Scientist: An aspartate stands out among the largely nonpolar strands of this site on an IS110 family transposase. The target sequence is: MEQNEVILGVDTHLDTHVGAVISDTGRLLGTLSVSTDTAGYFELLTWANSFGQLRRSGVEGTGTYGAGLARVLRDHEIDVFEVNRPDRAMRAMSQRQLKVGTAGAA

The starting design, an 85-residue helical minibinder, is: MSEKEIKEAVEEVVKFRSKEFGVSKEIEKKMIKYFQKQAVEIVKDYEDLSDEMVRKILRAYLIALFVIGFMEDEESLKKFLKLIQ

Predicted structure:
């Protein structure tokens, strides 16, 4: 009972991933931006565990930009909750929920 | 980012996630209010960052909040719902 669970959420992208760690009551404990590569994934994992017991994470785009991170997390026995990128008029390019479209320009 | 832009971004994400995971309209409304309140407070800590970085931070934070509410089990969800009352 010495450590509370913490949860990691990750916004993924080609060059960087941004992680946010929250307590089990939803309070933001920290944020970190890392490179989208193996070294960055391990840095994020180590950093997140510094706040408590990391057992659950949410990762955007595990079939795209988040695939590498998702693999590293799962290899370390962390549950990965896959989320899709929201369909946004503001994003210039739409990526849909279950269907990663070849659909074109926004 | 203005407070209005933050609230609009949060609402859009919550509505998308609620549709994705079958969240009732009642719960969706509670989440929008709570997440908007938290997001506005969080941005105050990042006043010196670009709007782009703030948006990335907000997206990551909202993803983590959804994990508490929807990923694992009914007990975690119930605990979270009491928190956001």
């Amino acid at each position: 009972m010495e450590q509370n669970e913490v949860i990691l959420g990750v916004d993924t992208h080609l060059d960087t991933h941004v992680g946010a760690v929250i307590s089990d009551t939803g309070r933001l404990l920290g944020t970190l931006s890392v490179s989208t590569d193996t070294a960055g994934y391990f840095e994020l994992l180590t950093w997140a565990n510094s706040f408590g017991q990391l057992r659950r994470s949410g990762v955007e785009g595990t079939g795209t930009y988040g695939a590498g991170l998702a693999r590293v997390l799962r290899d370390h026995e962390i549950d990965v909750f896959e989320v899709n990128r929201p369909d946004r008029a503001m994003r210039a390019m739409s990526q849909r929920q279950l269907k990663v479209g070849t659909a074109g320009a926004a | 980012m203005s407070e209005k832009e933050i609230k609009e971004a949060v609402e859009e994400v919550v509505k998308f996630r609620s549709k994705e995971f079958g969240v009732s309209k009642e719960i969706e409304k509670k989440m929008i209010k709570y997440f908007q309140k938290q997001a506005v407070e969080i941005v105050k800590d990042y006043e010196d960052l670009s709007d782009e970085m703030v948006r990335k931070i907000l997206r990551a934070y909202l993803i983590a909040l959804f994990v508490i509410g929807f990923m694992e089990d009914e007990e975690s969800l119930k605990k979270f719902l009491k928190l956001i009352q």

How do they meet?

Colleague: All structures and outcomes here come from computation, not measurement. The binder's third helix lies across the target's strands, from that aspartate, D11, to I7 and I22. Its first helix runs beside target residues V83 to R88. Each variant is compared with the baseline, the best design so far, and every swap is in the binder.

Scientist: What does E20I+R55M do?

Colleague: It ranks about the same, so the start remains the baseline. In the first helix, isoleucine cannot keep the glutamate's hydrogen bond to target N84. In the third, R55 has no stable partner, and methionine only grazes target M93 and S94.

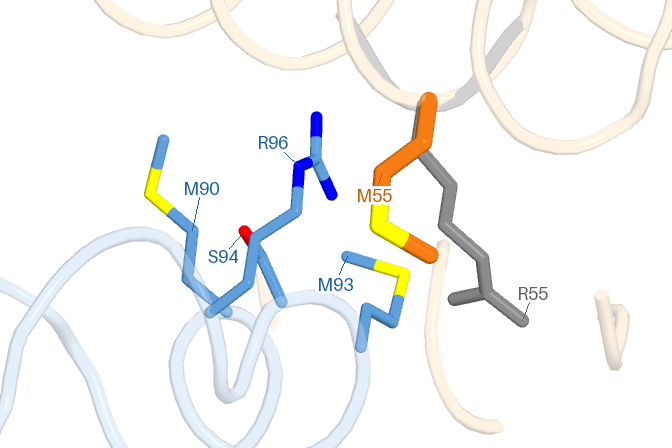
R55M near target M93 and S94, with the old side chain gray, the new one orange and target residues blue. In every panel, a dashed line is a polar contact in that particular model; the text follows the consensus of the predictions, so the two can differ.

Scientist: And I42W+A64M?

Colleague: That ranks worse. Position 42, in the second helix, rests against target L28 either way. In the third helix, A64 touches target I22, whereas methionine also reaches I7, L8, G9 and V21. The binder shifts, and its I63 loses target G9, which suggests that the longer side chain props the helix away from the strands.

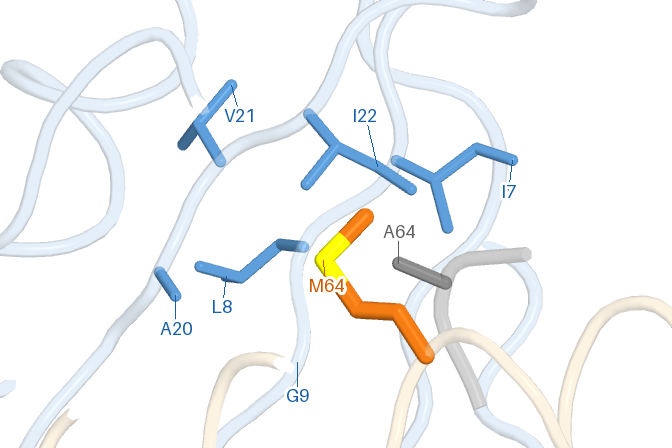
A64M among target I7, L8, G9, V21 and I22.

Scientist: How about A60L+A64V?

Colleague: It ranks far worse, and no reliable bound arrangement emerges. In the baseline, these third-helix alanines face target V10, V18, G19 and I22. Branched side chains probably cannot fit where helix and strands lie so close, though neither swap can be blamed alone.

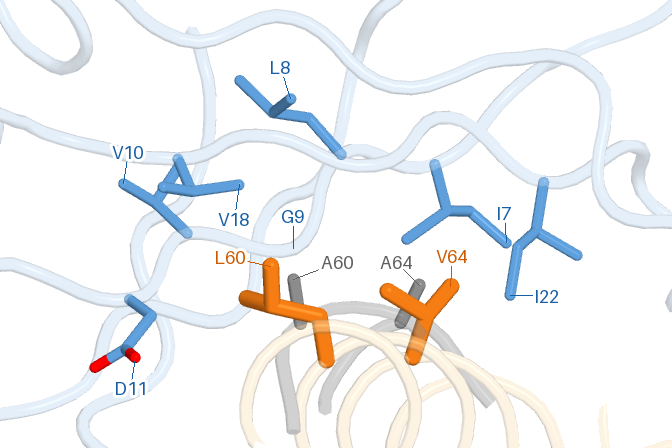
A60L+A64V with target V10, V18 and I22.

Scientist: What comes of A9Q+R17S?

Colleague: The rank hardly moves. Both are in the first helix, where position 9 has no lasting contact before or after. Serine gives up the arginine's packing against target V83 and its hydrogen bond to the N84 backbone, so these seem dispensable.

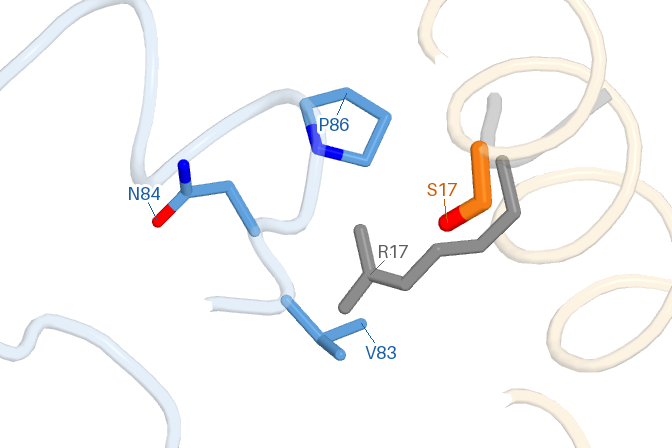
R17S beside target V83, N84 and P86.

Scientist: Where does F16Y+V67W land?

Colleague: About level with the baseline. In the third helix, tryptophan keeps the valine's contacts with target I7, R56 and F81, adds S57, D79 and V80, and hydrogen-bonds to the S57 backbone. In the first, tyrosine leaves the target's N84 to P86 loop and just brushes D87. Gain and loss may cancel.

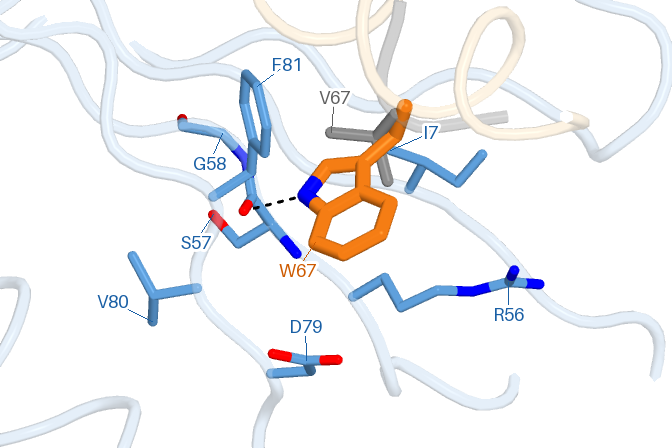
V67W with target I7, R56, S57 and F81.

Scientist: What about K56R+L65M?

Colleague: This ranks far better and becomes the baseline. Both swaps are in the third helix. Lysine only leans on target V18, while arginine adds a salt bridge to D11 and hydrogen bonds to T16 and to the backbones of both. Its broad, charged tip can serve several oxygens at once. Methionine covers target I22 and G26, as leucine does, and binder R17 gains a salt bridge to target E60. The new network is the most visible change, but the credit belongs to the pair.

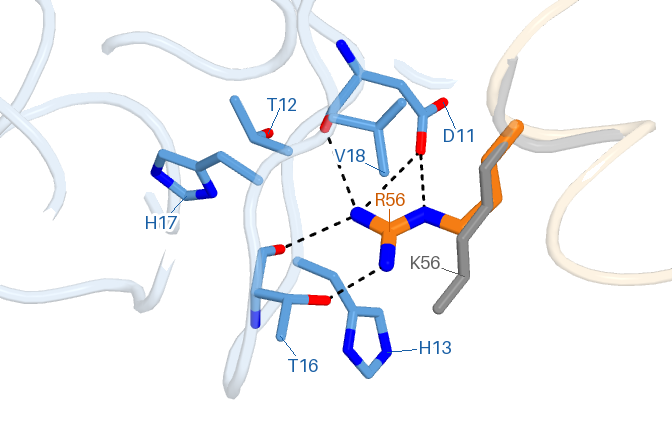
K56R beside target D11, T16 and V18.

Scientist: How does M71Q+L83Y fare?

Colleague: It ranks worse. Glutamine, in the loop after the third helix, keeps target F81 and adds target R56. Tyrosine, in the fourth helix, settles against target T25, which leucine scarcely reaches. These contacts do not explain the drop.

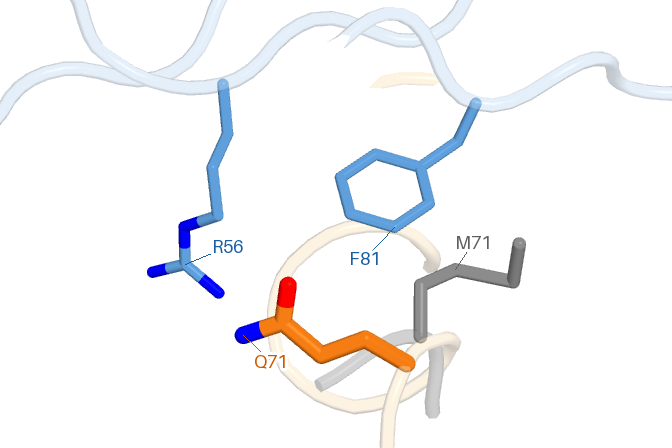
M71Q near target R56 and F81.

Scientist: And I68Y+E72G?

Colleague: That ranks better, and both swaps join the baseline. Late in the third helix, tyrosine retains the isoleucine's contacts with target I7, I22 and D24, extends to T25 and G26, and hydrogen-bonds to the D24 backbone. A ring with a polar tip plausibly suits this border between nonpolar strands and a loop. Glycine removes the binder loop's salt bridge to target R56, but the backbones of binder V67 and M71 now bond to that arginine. Either swap could contribute.

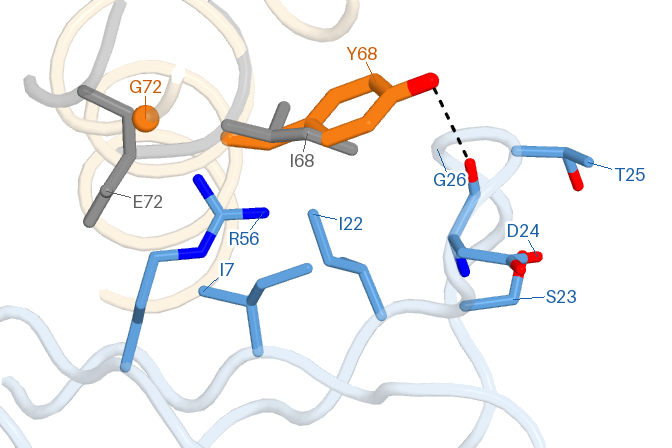
I68Y+E72G with target I7, I22, D24, G26 and R56.

Scientist: What happens with F16I+R59A?

Colleague: The ranking is essentially unchanged. Isoleucine keeps target P86 and trades N84 and R85 for M90. Alanine, in the third helix, still touches target D11 but forms no salt bridge, so that charge pair appears optional.

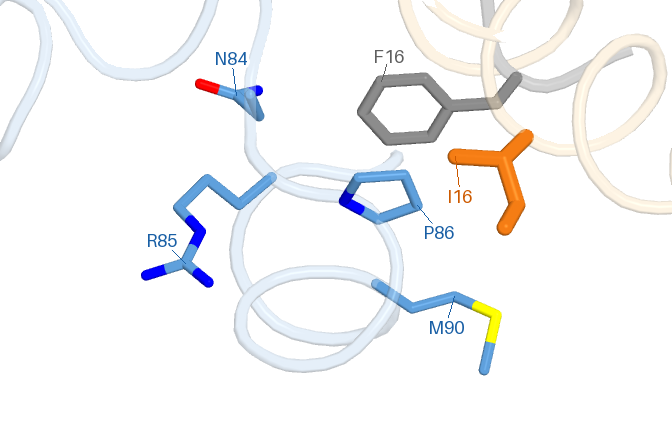
F16I near target N84, R85, P86 and M90.

Scientist: How does A64L+M71R compare?

Colleague: It ranks worse. Arginine preserves the methionine's contacts with target R56 and F81. Leucine spreads beyond target I22 to L8, G9, A20 and V21, while binder I63 loses target G9, and binder V67 loses target I7 and its bond to target R56. As with methionine, bulk at 64 seems to gain contacts at its neighbours' expense.

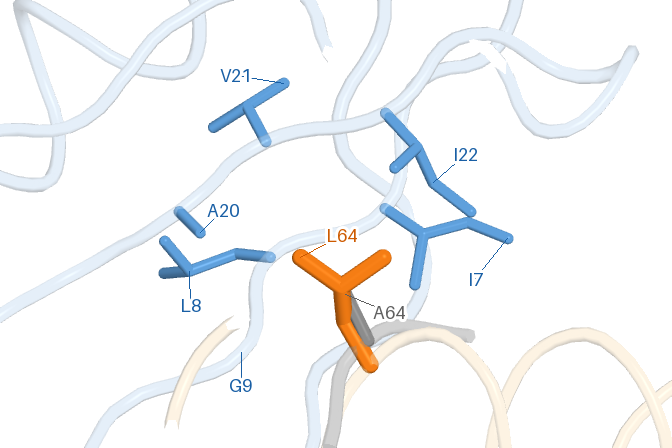
A64L among target L8, G9, A20, V21 and I22.

Scientist: What does R17L+M65R give?

Colleague: A worse rank. Leucine loses the hydrogen bond to the target's N84 backbone, and binder E20 lets go of N84 too. Arginine at 65 stays on target I22 and G26 and bonds to the G26 backbone. The cost may lie in the loosened first helix or in placing a long, positive side chain against I22.

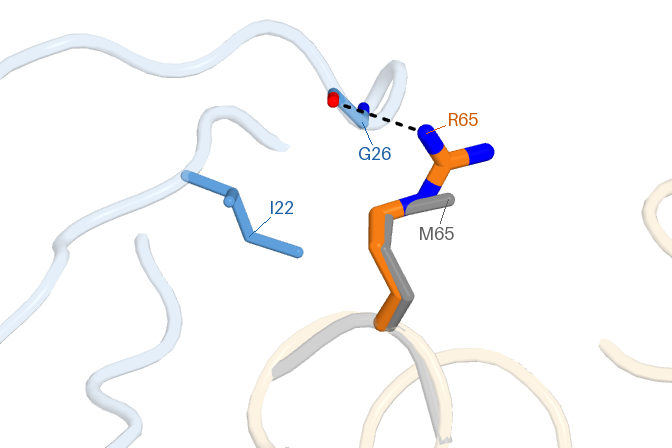
M65R by target I22 and G26, with the old binder laid onto the new pose.

Scientist: And R56K+M65E?

Colleague: It ranks about the same. Lysine touches target D11 and V18 without the arginine's salt bridge or hydrogen bonds, and glutamate takes the methionine's place on I22 and G26. Binder Y68 and S76 gain hydrogen bonds to target R56, which may compensate. This cautions against crediting the earlier large gain to the D11 network alone.

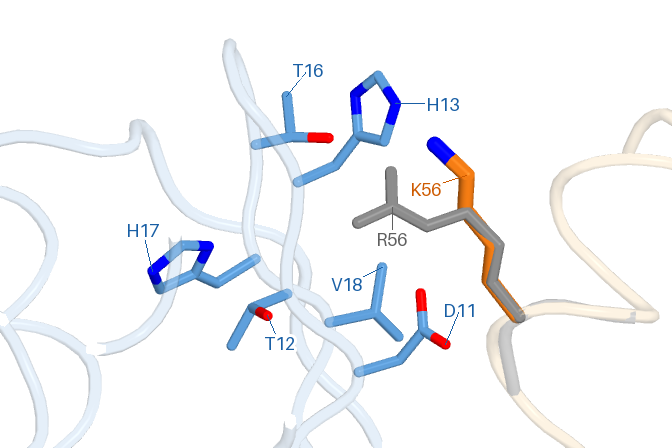
R56K beside target D11, T16 and V18.

Scientist: Where does E20H+M65Y rank?

Colleague: Far worse than the baseline. Histidine still touches target N84 but loses the glutamate's hydrogen bonds to it and the contact with V83. Tyrosine at 65 keeps target I22 and G26 and bonds to the G26 backbone, while binder Y68 loses target T25 and G26. Two rings a helical turn apart may be competing for one loop.

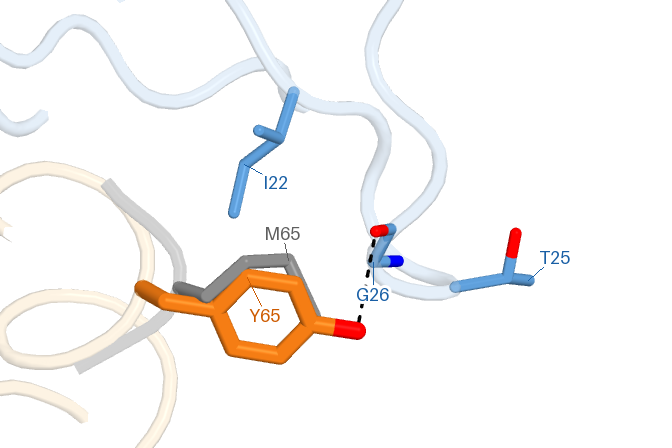
M65Y with target I22, T25 and G26.

Scientist: What about R17L+E20F?

Colleague: There is little change in rank. Both positions lose their hydrogen bonds to target N84, leaving phenylalanine against V83 and leucine just within its reach. Since that is tolerated, the swaps at 65 look the likelier causes of the drops with R17L+M65R and E20H+M65Y.

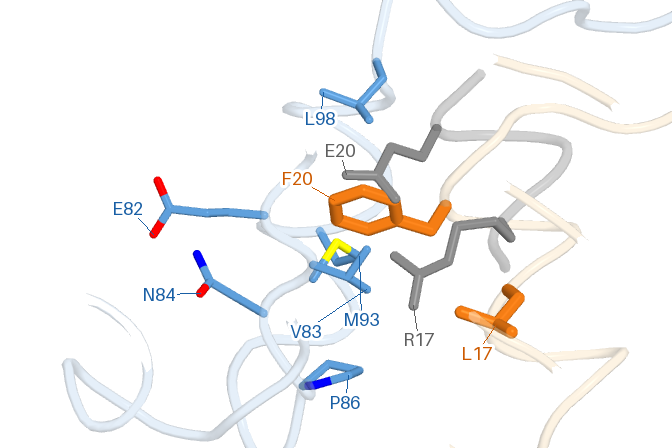
R17L+E20F near target V83, N84 and P86.

Scientist: How does E12Q+F16D do?

Colleague: It ranks on a par with the baseline. Position 12, in the first helix, has no persistent partner either way. Aspartate abandons the ring's packing along target N84 to P86, keeping only a faint touch on P86. That loop apparently contributes little.

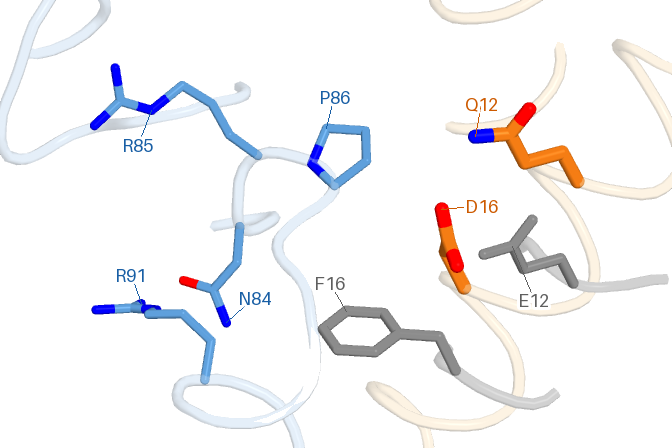
E12Q+F16D near target N84, R85, P86 and R91.

Scientist: And R59Y+A60Y?

Colleague: That variant ranks far worse. Y59 exchanges the salt bridge with target D11 for a hydrogen bond to target E60. Y60 bonds to D11 and keeps V18, but loses the alanine's seat on target V10 and G19. Binder Y46 also leaves target T31, and binder R56 loses its bond to the D11 backbone. Since position 59 tolerates losing its salt bridge, crowding at 60 is the more plausible cause.

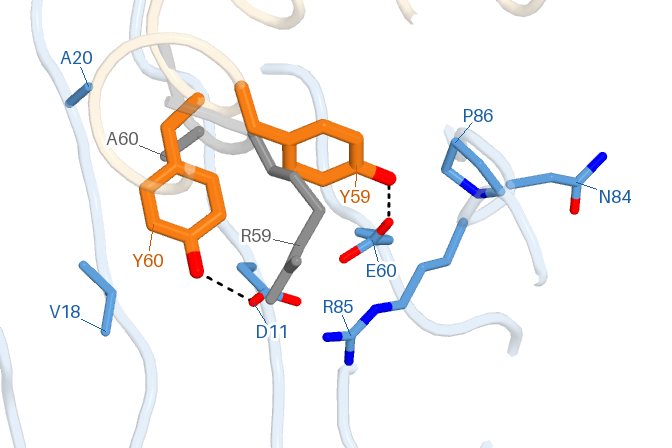
R59Y+A60Y with target D11, V18, E60 and P86.

Scientist: What comes of R59H+M65A?

Colleague: Its rank is much the same. Histidine replaces the salt bridge to target D11 with a hydrogen bond and lies against target E60 and P86. Alanine at 65 loses target G26 and only skims I22, so the methionine's packing does not appear essential.

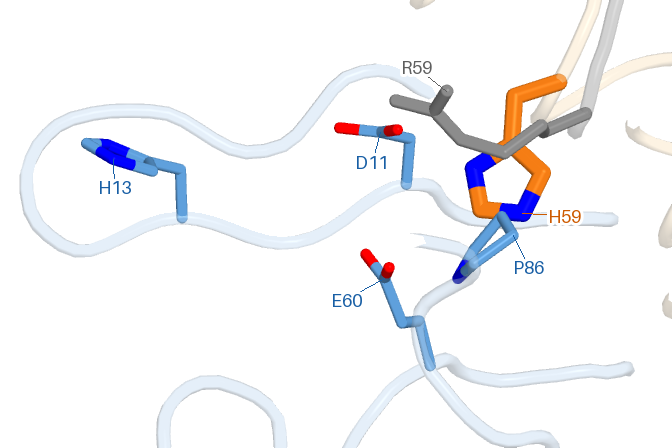
R59H among target D11, H13, E60 and P86.

Scientist: How about F16Y+R17L?

Colleague: It ranks neither clearly better nor worse. Tyrosine holds target R85 and P86 and trades N84 for V83, while leucine again forfeits the bond to the N84 backbone. This face of the first helix seems to accept varied chemistry.

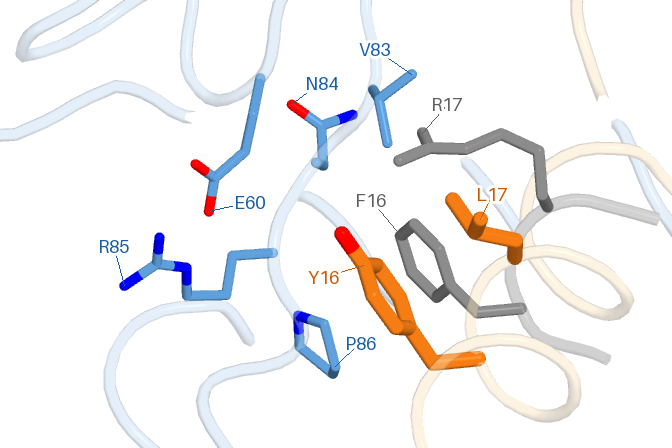
F16Y+R17L beside target V83, N84, R85 and P86.

Scientist: What does F16Y+M53W do?

Colleague: It roughly ties with the baseline. Tyrosine follows target N84 to P86 as phenylalanine does. Early in the third helix, tryptophan keeps the methionine's contact with target V18 and adds T16 and S33, with no evident benefit from the wider footprint.

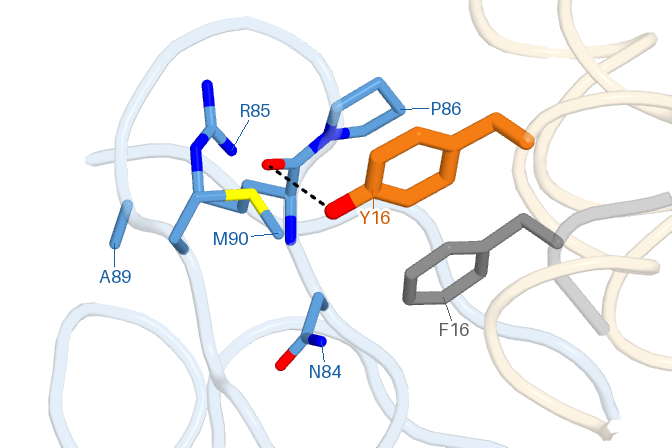
F16Y along target N84, R85 and P86.

Scientist: Which design ranks best overall?

Colleague: The one carrying K56R+L65M and I68Y+E72G. It ranks far better than the start, and its interface is predicted with confidence. Its sequence is: MSEKEIKEAVEEVVKFRSKEFGVSKEIEKKMIKYFQKQAVEIVKDYEDLSDEMVRRILRAYLIAMFVYGFMGDEESLKKFLKLIQ

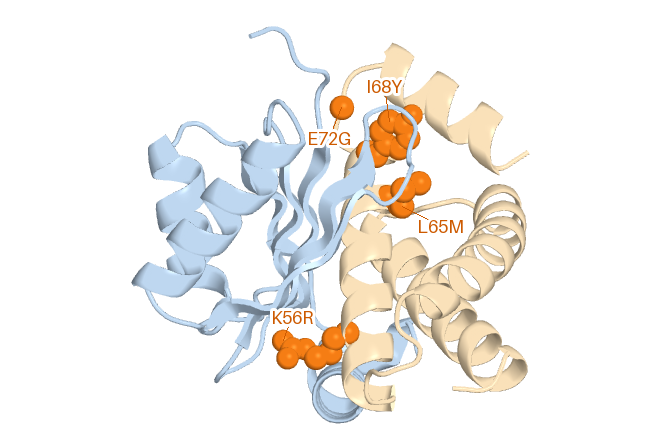
The final complex, with the target pale blue, the binder pale orange and side chains that differ from the start as orange spheres.

Scientist: So what does this target want from a binder?

Colleague: The predictions favor a helix lying close against the strands, with alanine at binder positions 60 and 64 and nonpolar packing around them from Y61, I63 and V67. Every variant that enlarges either alanine ranks worse or far worse, even when the new side chain touches more of the target.

Toward one end of that helix, they favor arginine at 56, facing target D11 and T16, paired with methionine at 65, although lysine paired with glutamate later ranks similarly. At the other end, they favor tyrosine at 68, against the target's D24 to G26 loop, paired with glycine at 72, with the nearby binder backbone bonding to target R56.

Binder positions 16, 17, 20 and 59 each accept quite different side chains in at least some pairings. Position 65 can be small or acidic, but the variants with arginine or tyrosine there lose ground despite a new hydrogen bond. The predictions favor avoiding those two residues at 65 and, above all, keeping bulk out of positions 60 and 64.